The target was a DUF4102 domain-containing protein from Comamonadaceae.

Target sequence: MLFDARAAKALKQGEHIVVQGCPGLGLEATASTKSWTYRYRSLADSAKLKQVKLGQWPAMSPAQAAAEWQAARDLREQGRDPADERKLARKALAQPVAQVYTLARLVDDYAARYLMVNREARGARNIEQRLRNAISGRESTSVAEVGRSFVYGVIEGLADRPVLAKSVKTEMAAAWRVGLESGRIPDGMPNWWAERTSHKLRSKGAVRDGKHKGTSKRVRARPGPAPSRW

Starting binder sequence: SSEEEREAKERISEAFKRYYEAYQEAKTDEEKLEAFQRLIEVFREIVDEYPSPRSEERVYRYLQFAAQAFPPDQVQSLVSEAFRPQ

Computed backbone of the complex, before any changes:
Amino acid sequence: MLFDARAAKALKQGEHIVVQGCPGLGLEATASTKSWTYRYRSLADSAKLKQVKLGQWPAMSPAQAAAEWQAARDLREQGRDPADERKLARKALAQPVAQVYTLARLVDDYAARYLMVNREARGARNIEQRLRNAISGRESTSVAEVGRSFVYGVIEGLADRPVLAKSVKTEMAAAWRVGLESGRIPDGMPNWWAERTSHKLRSKGAVRDGKHKGTSKRVRARPGPAPSRW
Amino acid sequence: SSEEEREAKERISEAFKRYYEAYQEAKTDEEKLEAFQRLIEVFREIVDEYPSPRSEERVYRYLQFAAQAFPPDQVQSLVSEAFRPQ
Repeated sequence: MLFDARAAKALKQGEHIVVQGCPGLGLEATASTKSWTYRYRSLADSAKLKQVKLGQWPAMSPAQAAAEWQAARDLREQGRDPADERKLARKALAQPVAQVYTLARLVDDYAARYLMVNREARGARNIEQRLRNAISGRESTSVAEVGRSFVYGVIEGLADRPVLAKSVKTEMAAAWRVGLESGRIPDGMPNWWAERTSHKLRSKGAVRDGKHKGTSKRVRARPGPAPSRW
Repeated sequence: SSEEEREAKERISEAFKRYYEAYQEAKTDEEKLEAFQRLIEVFREIVDEYPSPRSEERVYRYLQFAAQAFPPDQVQSLVSEAFRPQ
């Protein structure tokens, strides 16, 4: 309710301010932070004081702290302990992930959500088959392990079929966007499938089926045109 | 407030992006683990600043996802220790 920003700025480590009009709400200072806290008597044992952190000043405004304080009081009116609720939520979230999000699952989601909706059935199955072929041997790899070198390796393995390589890259970039939009892939994770590959050295070693008669010139500084630019 | 939830979401996403770039550039398993530990520390700071249930859920979900890239027993205690109730 009533809050003095000058007193909050001056608050020293180990000190606190009680917020007028909001019983149990205060601002506490540590060495580096100032935190809104709610102190209250335990529902299970009224002789025991409990505390829950609501947020930090100045990022959380006094009005917002009062709203969080009221929400914590509403929980208590329902017979629920705010600190215990926080502990239960952390414990529940610490449980192992029920399923690994694999490349196979990513392709499944893309096929079900976009290919079958946005394409004729034969075209959708053809694209899906291309993607499943491209991830063959890697189906159970977690999407969390998919980085720049992984993507490069998949596309490099298709270098002798540049139209297919471009198609796989384009479709996997779209599949990754479905994963991001659905929240299955964290928002900060890059879409390496969509990254430009122009001016990269393309290497194709002298292998049996790729006996290109010493064509190691593809590892030279003059790369061919990139499959795509985003 | 919806604005502060958006700010927390953006900070979590940016921290995860920096983690993943460091993870990709790491040359040893120890360096990958160090990057994961730094992510935990940054996420703890964000949750301390924005201690809403939604922010905590997002942080745990992102850590559970990142943990898939490590042996299961290697990182479980790190996450539990960093987010132990006070």

All structures and outcomes described here were predicted by computation, and none was measured in an experiment.

## Trial 1: Y50Q

Versus the baseline, at this point the starting design, Y50Q was predicted to bind about equally well. Neither tyrosine nor glutamine at this loop position made lasting contact with the target. Elsewhere, binder Arg58 and Arg61 settled against target Trp230, but Arg61 also approached the like charge of target Arg229. The edit was not kept.

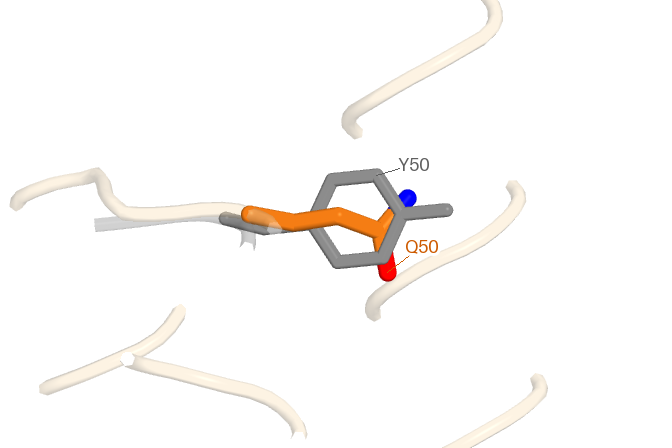
Y50Q, with the old side chain in gray and the new in orange; target residues, blue in these close-ups, are too distant to appear. Each close-up shows one of several predicted models, with close polar atoms joined by dashes; the description keeps to bonds found in a majority of the models.

## Trial 2: F65Y

The computed verdict on F65Y was a large loss in affinity. Binder Phe65, in helix 3, had rested on a nonpolar patch formed by target Val143, Ala144, Pro186 and Met189. With tyrosine, the binder could not be placed reliably. The patch probably offered neither room nor a hydrogen-bonding partner for the added hydroxyl, and phenylalanine stayed.

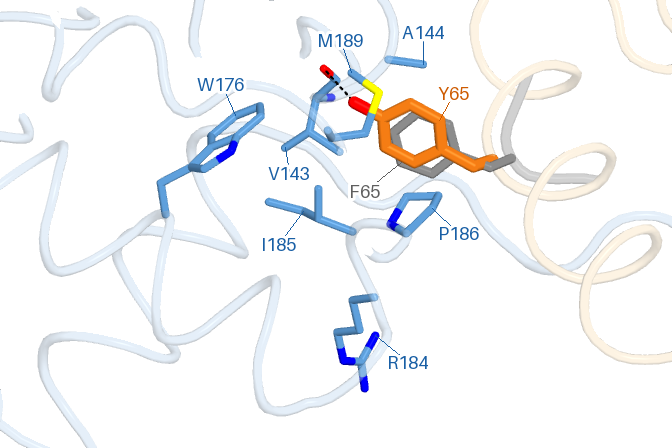
F65Y amid target Val143, Ala144, Pro186 and Met189.

## Trial 3: Q64T

Modeling suggested that, with Q64T, the binder roughly retained its affinity. Binder Gln64, in helix 3, had hydrogen-bonded to the backbone of target Leu93 and Gln95 and leaned on Val97. The shorter threonine held none of these contacts, so they apparently contributed little, perhaps because water served those backbone groups equally well. The baseline was unchanged.

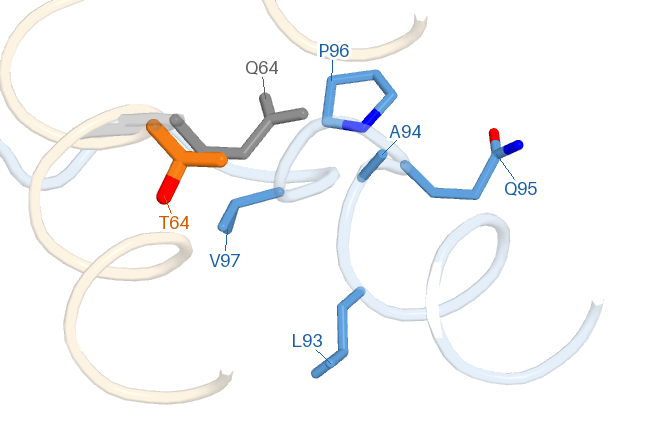
Q64T beside the target stretch from Leu93 to Val97.

## Trial 4: E49M+F65Y

The E49M+F65Y variant was predicted to bind far less tightly than the baseline. Binder Glu49, in helix 2, had only grazed target Gln56, whereas Phe65 had occupied the nonpolar patch. No reliable binding arrangement emerged. F65Y alone had done the same, so the effect of methionine could not be judged. Both edits were dropped.

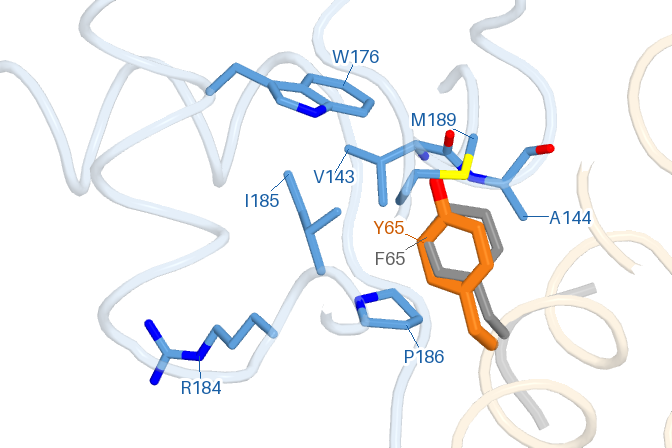
The F65Y edit of this pair, near target Val143, Ala144, Pro186 and Met189.

## Trial 5: Q24E

Against the baseline, Q24E was expected to bind better. Binder Gln24, in helix 1, had lain against target Gly147 and hydrogen-bonded to the backbone of Arg148. Glutamate bonded to the backbone of both Arg148 and Ser149 and packed against Arg148. These residues begin a target helix, where exposed backbone NH groups favor a negative charge, which plausibly explained the gain. Q24E entered the baseline.

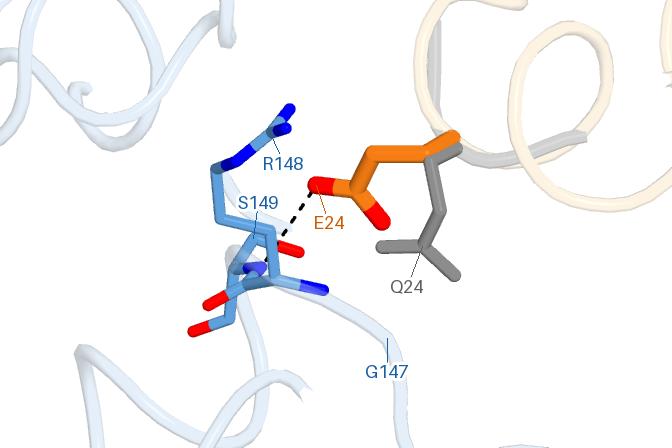
Q24E next to target Gly147, Arg148 and Ser149.

## Trial 6: E4R

For E4R, the calculations pointed to a probable gain in affinity. Binder Glu4, early in helix 1, had no persistent partner in the baseline, while arginine formed a salt bridge with target Glu68. The binder also shifted: its Gln64 bonded to the backbone of target Ala94 and Gln95, its Gln76 met target Pro96, and its Glu24 lost the bond to target Ser149. The benefit may have come from the charge pairing, the repositioning or both. E4R was carried forward.

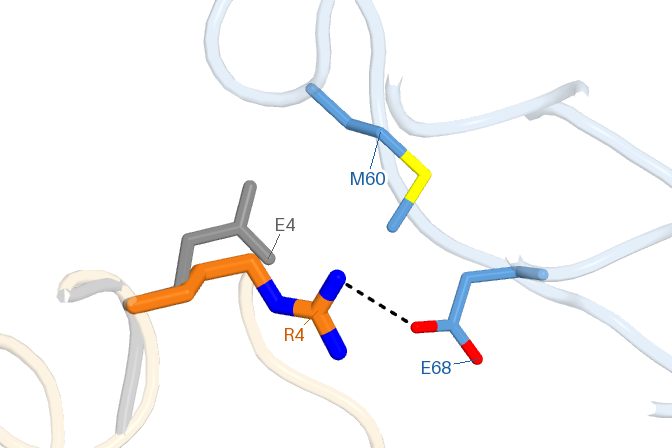
E4R with target Met60 and Glu68.

## Trial 7: F16L+Y62F

Modeling indicated that, with F16L+Y62F, the binder gained affinity. In helix 1, binder Phe16 had touched target Pro186 and Met189, but leucine made no sustained contact. In helix 3, binder Tyr62 had packed against target Pro186 and Asp187 and bonded to the Asp187 backbone. Phenylalanine gave up that bond and lay along the loop from Pro186 through Met189.

Binder Tyr20 also gained packing against target Val146 and Trp192, and binder Tyr23 against target Glu145. The smaller side chains may have let the surfaces fit more closely, although neither edit could be credited separately. Both joined the baseline.

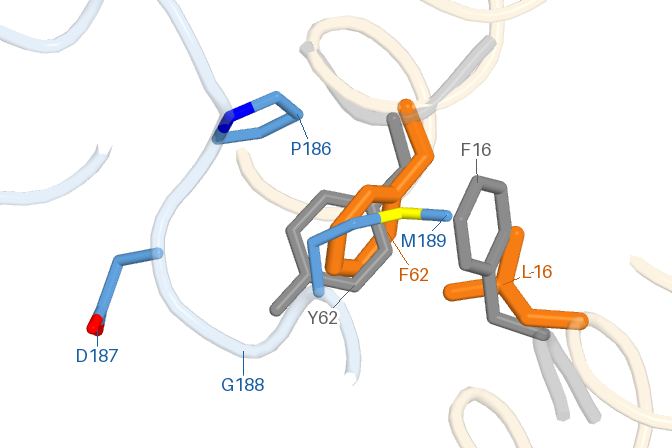
F16L+Y62F along target Pro186, Asp187, Gly188 and Met189.

## Trial 8: Y20Q+P72Q

The complex with the Y20Q+P72Q variant was computed to be far weaker than the baseline complex. Binder Tyr20, in helix 1, had packed against target Ala144, Val146, Met189 and Trp192 and bonded to the Ala144 backbone. Glutamine instead touched target Pro190 and bonded to Trp192. In helix 4, binder Pro72 had lacked a stable contact, and its replacement merely brushed target Val97. Loss of the aromatic ring was the likelier cause, though this pair alone could not establish that. Neither edit was kept.

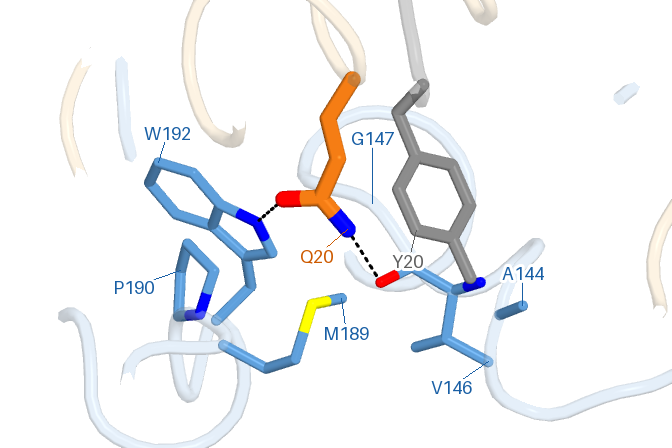
The Y20Q edit of this pair, among target Ala144, Val146, Met189, Pro190 and Trp192.

## Trial 9: F65K+A69S

Relative to the baseline, F65K+A69S was predicted to bind far worse. Binder Phe65 had covered the nonpolar patch, now including target Ile185, and Ala69, a turn further along helix 3, had rested against target Glu145. The variant found no dependable position on the target. Burying a lysine charge would be costly, consistent with the patch's earlier intolerance of tyrosine, but serine may also have contributed. The pair was discarded.

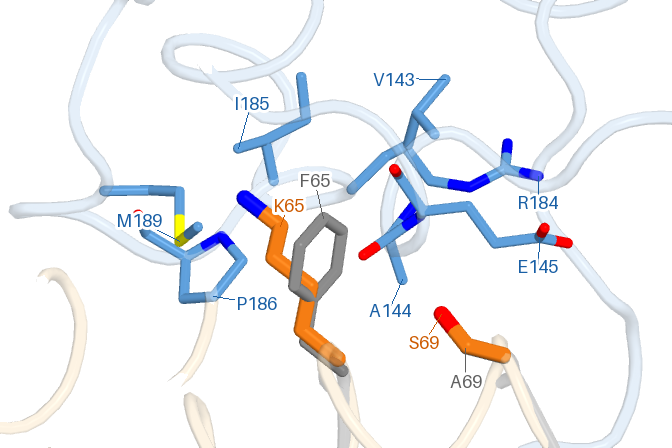
F65K+A69S laid onto the baseline pose, near target Val143, Ala144, Glu145, Pro186 and Met189.

## Trial 10: Y60F

The prediction for Y60F was probably no real difference in affinity. At this helix 3 position, phenylalanine lay against target Arg90, Leu93 and Ala94 just as tyrosine had. The ring therefore seemed to supply the contact, with the hydroxyl adding little. Tyrosine remained in the baseline.

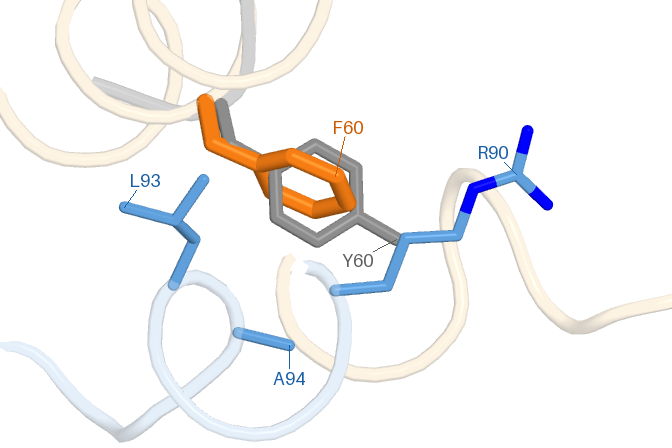
Y60F against target Arg90, Leu93 and Ala94.

## Trial 11: Y20Q

Modeling suggested that, with Y20Q alone, the binder lost much of its affinity. Glutamine hydrogen-bonded to target Trp192 and the Val146 backbone, but tyrosine's packing against Ala144, Val146, Met189 and Trp192 disappeared. Even with a new salt bridge between binder Lys9 and target Asp187, polar contacts apparently could not replace a ring on this nonpolar surface. Y20Q was thus enough to account for the loss in trial 8, and it was set aside.

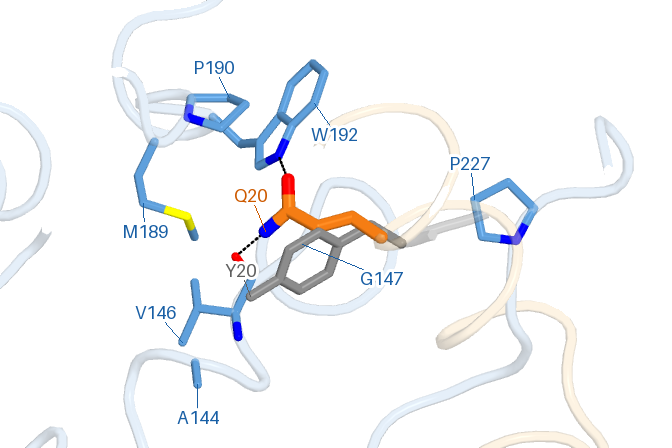
Y20Q among target Ala144, Val146, Met189 and Trp192.

## Trial 12: F62W

The F62W variant was expected to bind less tightly than the baseline. Binder Phe62 had followed the target loop from Pro186 to Met189, whereas tryptophan lay over Arg184, Ile185 and Pro186. Binder Leu16 came into contact with the loop, but binder Tyr20 lost its hold on target Ala144 and Val146. The larger ring seemed to disturb the neighboring fit, so phenylalanine was retained.

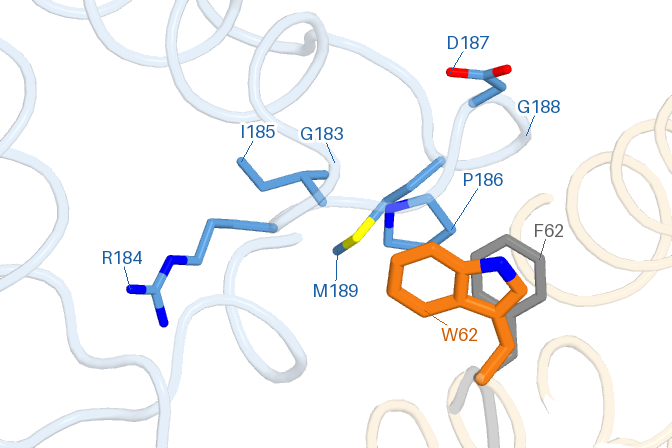
F62W beside the target loop from Gly183 to Met189.

## Trial 13: E49Q

Compared with the baseline, E49Q was predicted to bind about as well. Both side chains at this helix 2 position only skimmed target Gly55, Gln56 and Ala59, so the charge seemed unimportant. The backbone hydrogen bond from binder Asp48 to target Gln56 vanished without evident cost. The edit was not adopted.

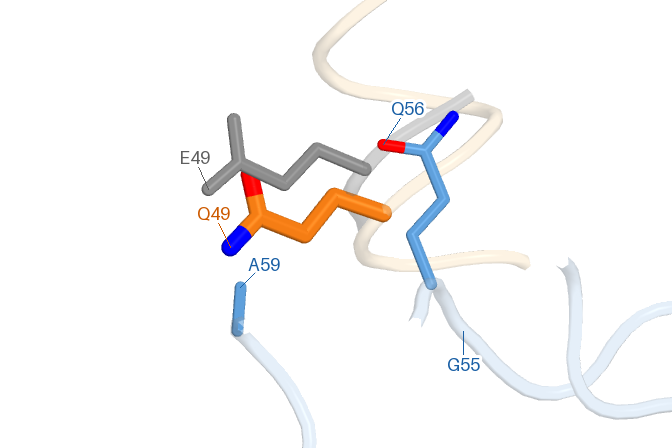
E49Q near target Gly55, Gln56 and Ala59.

## Trial 14: E24D

For E24D, the computed affinity was probably little changed. Binder Glu24 had by now been bonding to the target backbone from Gly147 through Phe150 and to the Ser149 side chain. The shorter aspartate kept only the backbone bonds to Arg148 and Ser149, with some packing on Ser149. A carboxylate at the start of this target helix seemed to matter more than the full network of bonds. Glutamate stayed.

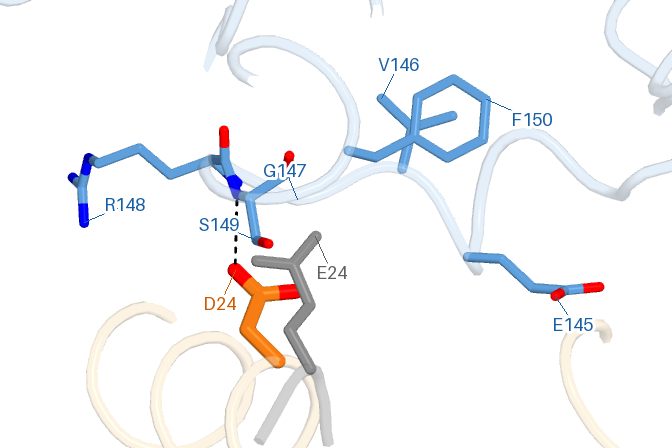
E24D by target Gly147, Arg148, Ser149 and Phe150.

## Trial 15: S80Q

Modeling indicated that, with S80Q, the binder kept about the same affinity. Binder Ser80, in helix 4, had made glancing contact with target Ala94. Glutamine reached Leu93 as well, but just as lightly, while binder Tyr60 lost its packing against target Arg90. Extra length at this edge brought no evident benefit, and the baseline stood.

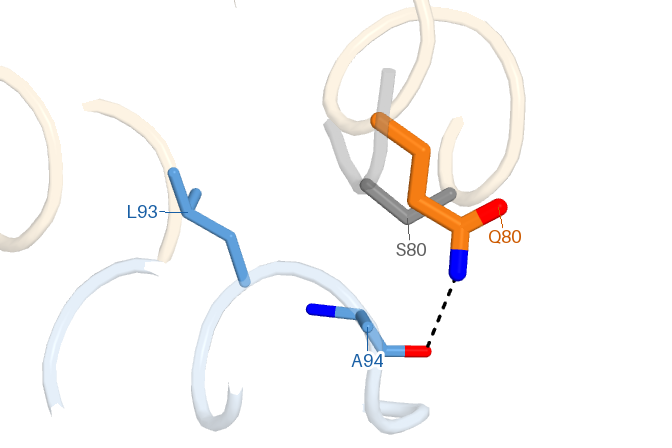
S80Q near target Leu93 and Ala94.

## Trial 16: S13V+S80Q

The complex with the S13V+S80Q variant was predicted to be about as tight as the baseline complex. Binder Ser13, in helix 1, had no regular partner, and valine only grazed target Gly188 and Pro190. Binder Gln80 packed against target Ala94 more firmly than serine had, and binder Lys17 reached target Pro190. These peripheral additions apparently counted for little, and neither edit was kept.

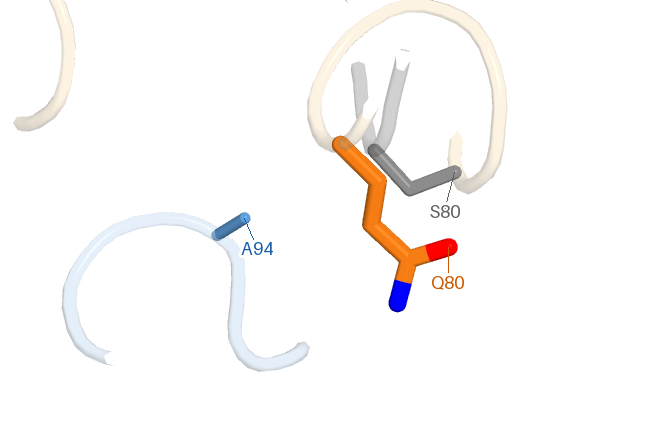
The S80Q edit of this pair, beside target Ala94.

## Trial 17: S13V

Versus the baseline, S13V alone was expected to bind about equally well. Where serine had stood clear, valine brushed target Gly188, and binder Lys17 again met target Pro190. A nonpolar side chain probably gained little here because so little of it was buried. Serine remained.

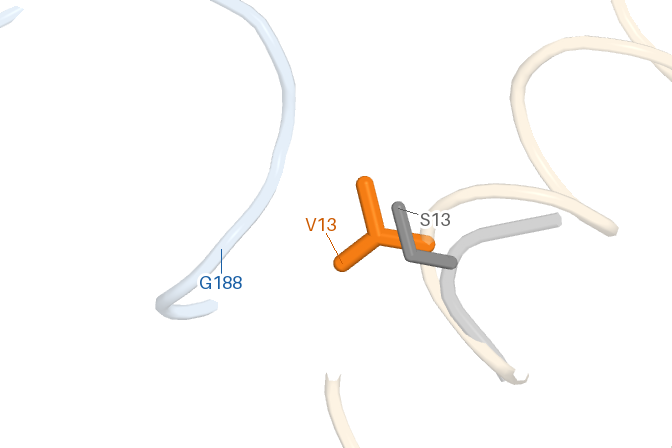
S13V near target Gly188.

## Trial 18: P53L+P72Q

The calculations for P53L+P72Q pointed to a large loss in affinity. Neither binder Pro53, in helix 3, nor Pro72, in helix 4, had made persistent contact with the target, yet the variant could not be positioned with confidence. The contacts did not explain this. Prolines often help define helix starts, so the binder's own shape may have suffered, but neither edit was tested alone. Both were dropped.

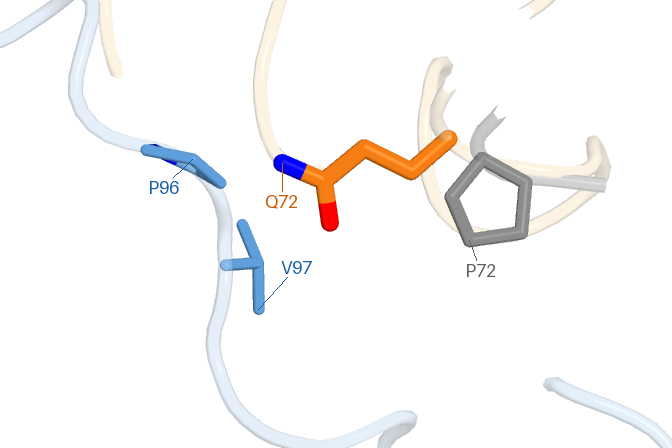
The P72Q edit of this pair, laid onto the baseline pose near target Pro96 and Val97.

## The final design

The best design carried E4R+F16L+Q24E+Y62F. It was predicted to bind far better than the starting design, with a confidently modeled interface.

Final binder sequence: SSEREREAKERISEALKRYYEAYEEAKTDEEKLEAFQRLIEVFREIVDEYPSPRSEERVYRFLQFAAQAFPPDQVQSLVSEAFRPQ

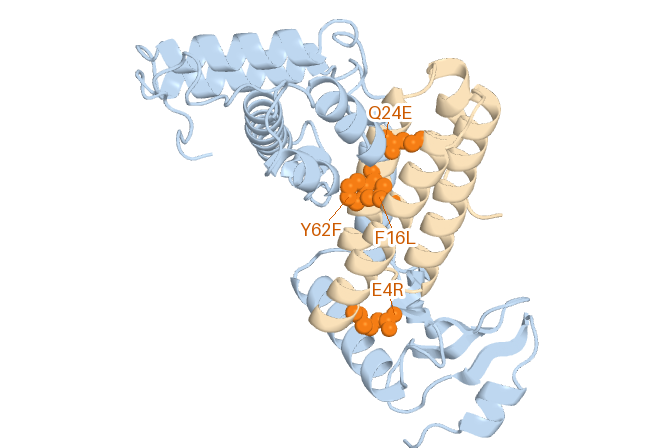
The final complex, with the target in pale blue, the binder in pale orange and the side chains that differ from the start as orange spheres.

## What the target wants from a binder

The predictions favored aromatic rings of the right size on the nonpolar surface around target Val143, Ala144, Val146, Pro186, Met189 and Trp192. On the binder, that meant phenylalanine at 65, tyrosine at 20 and phenylalanine at 62, the last adopted together with leucine at 16.

Around this core, they favored a carboxylate at binder position 24, either glutamate or aspartate, facing the backbone of target Arg148 and Ser149. Arginine was preferred to glutamate at binder position 4, although in the final model it packed against target Met60 and its salt bridge to Glu68 had not persisted. Binder position 60 accepted tyrosine or phenylalanine against target Arg90, Leu93 and Ala94, and the single edits at binder positions 13, 49, 50, 64 and 80 made little predicted difference.

The predictions argued against an added hydroxyl at binder position 65 and probably a charge there, against trading the ring at 20 for a polar amide, and against enlarging 62 to tryptophan. They also argued against replacing binder Pro53 and Pro72 together, even though neither was in steady contact with the target.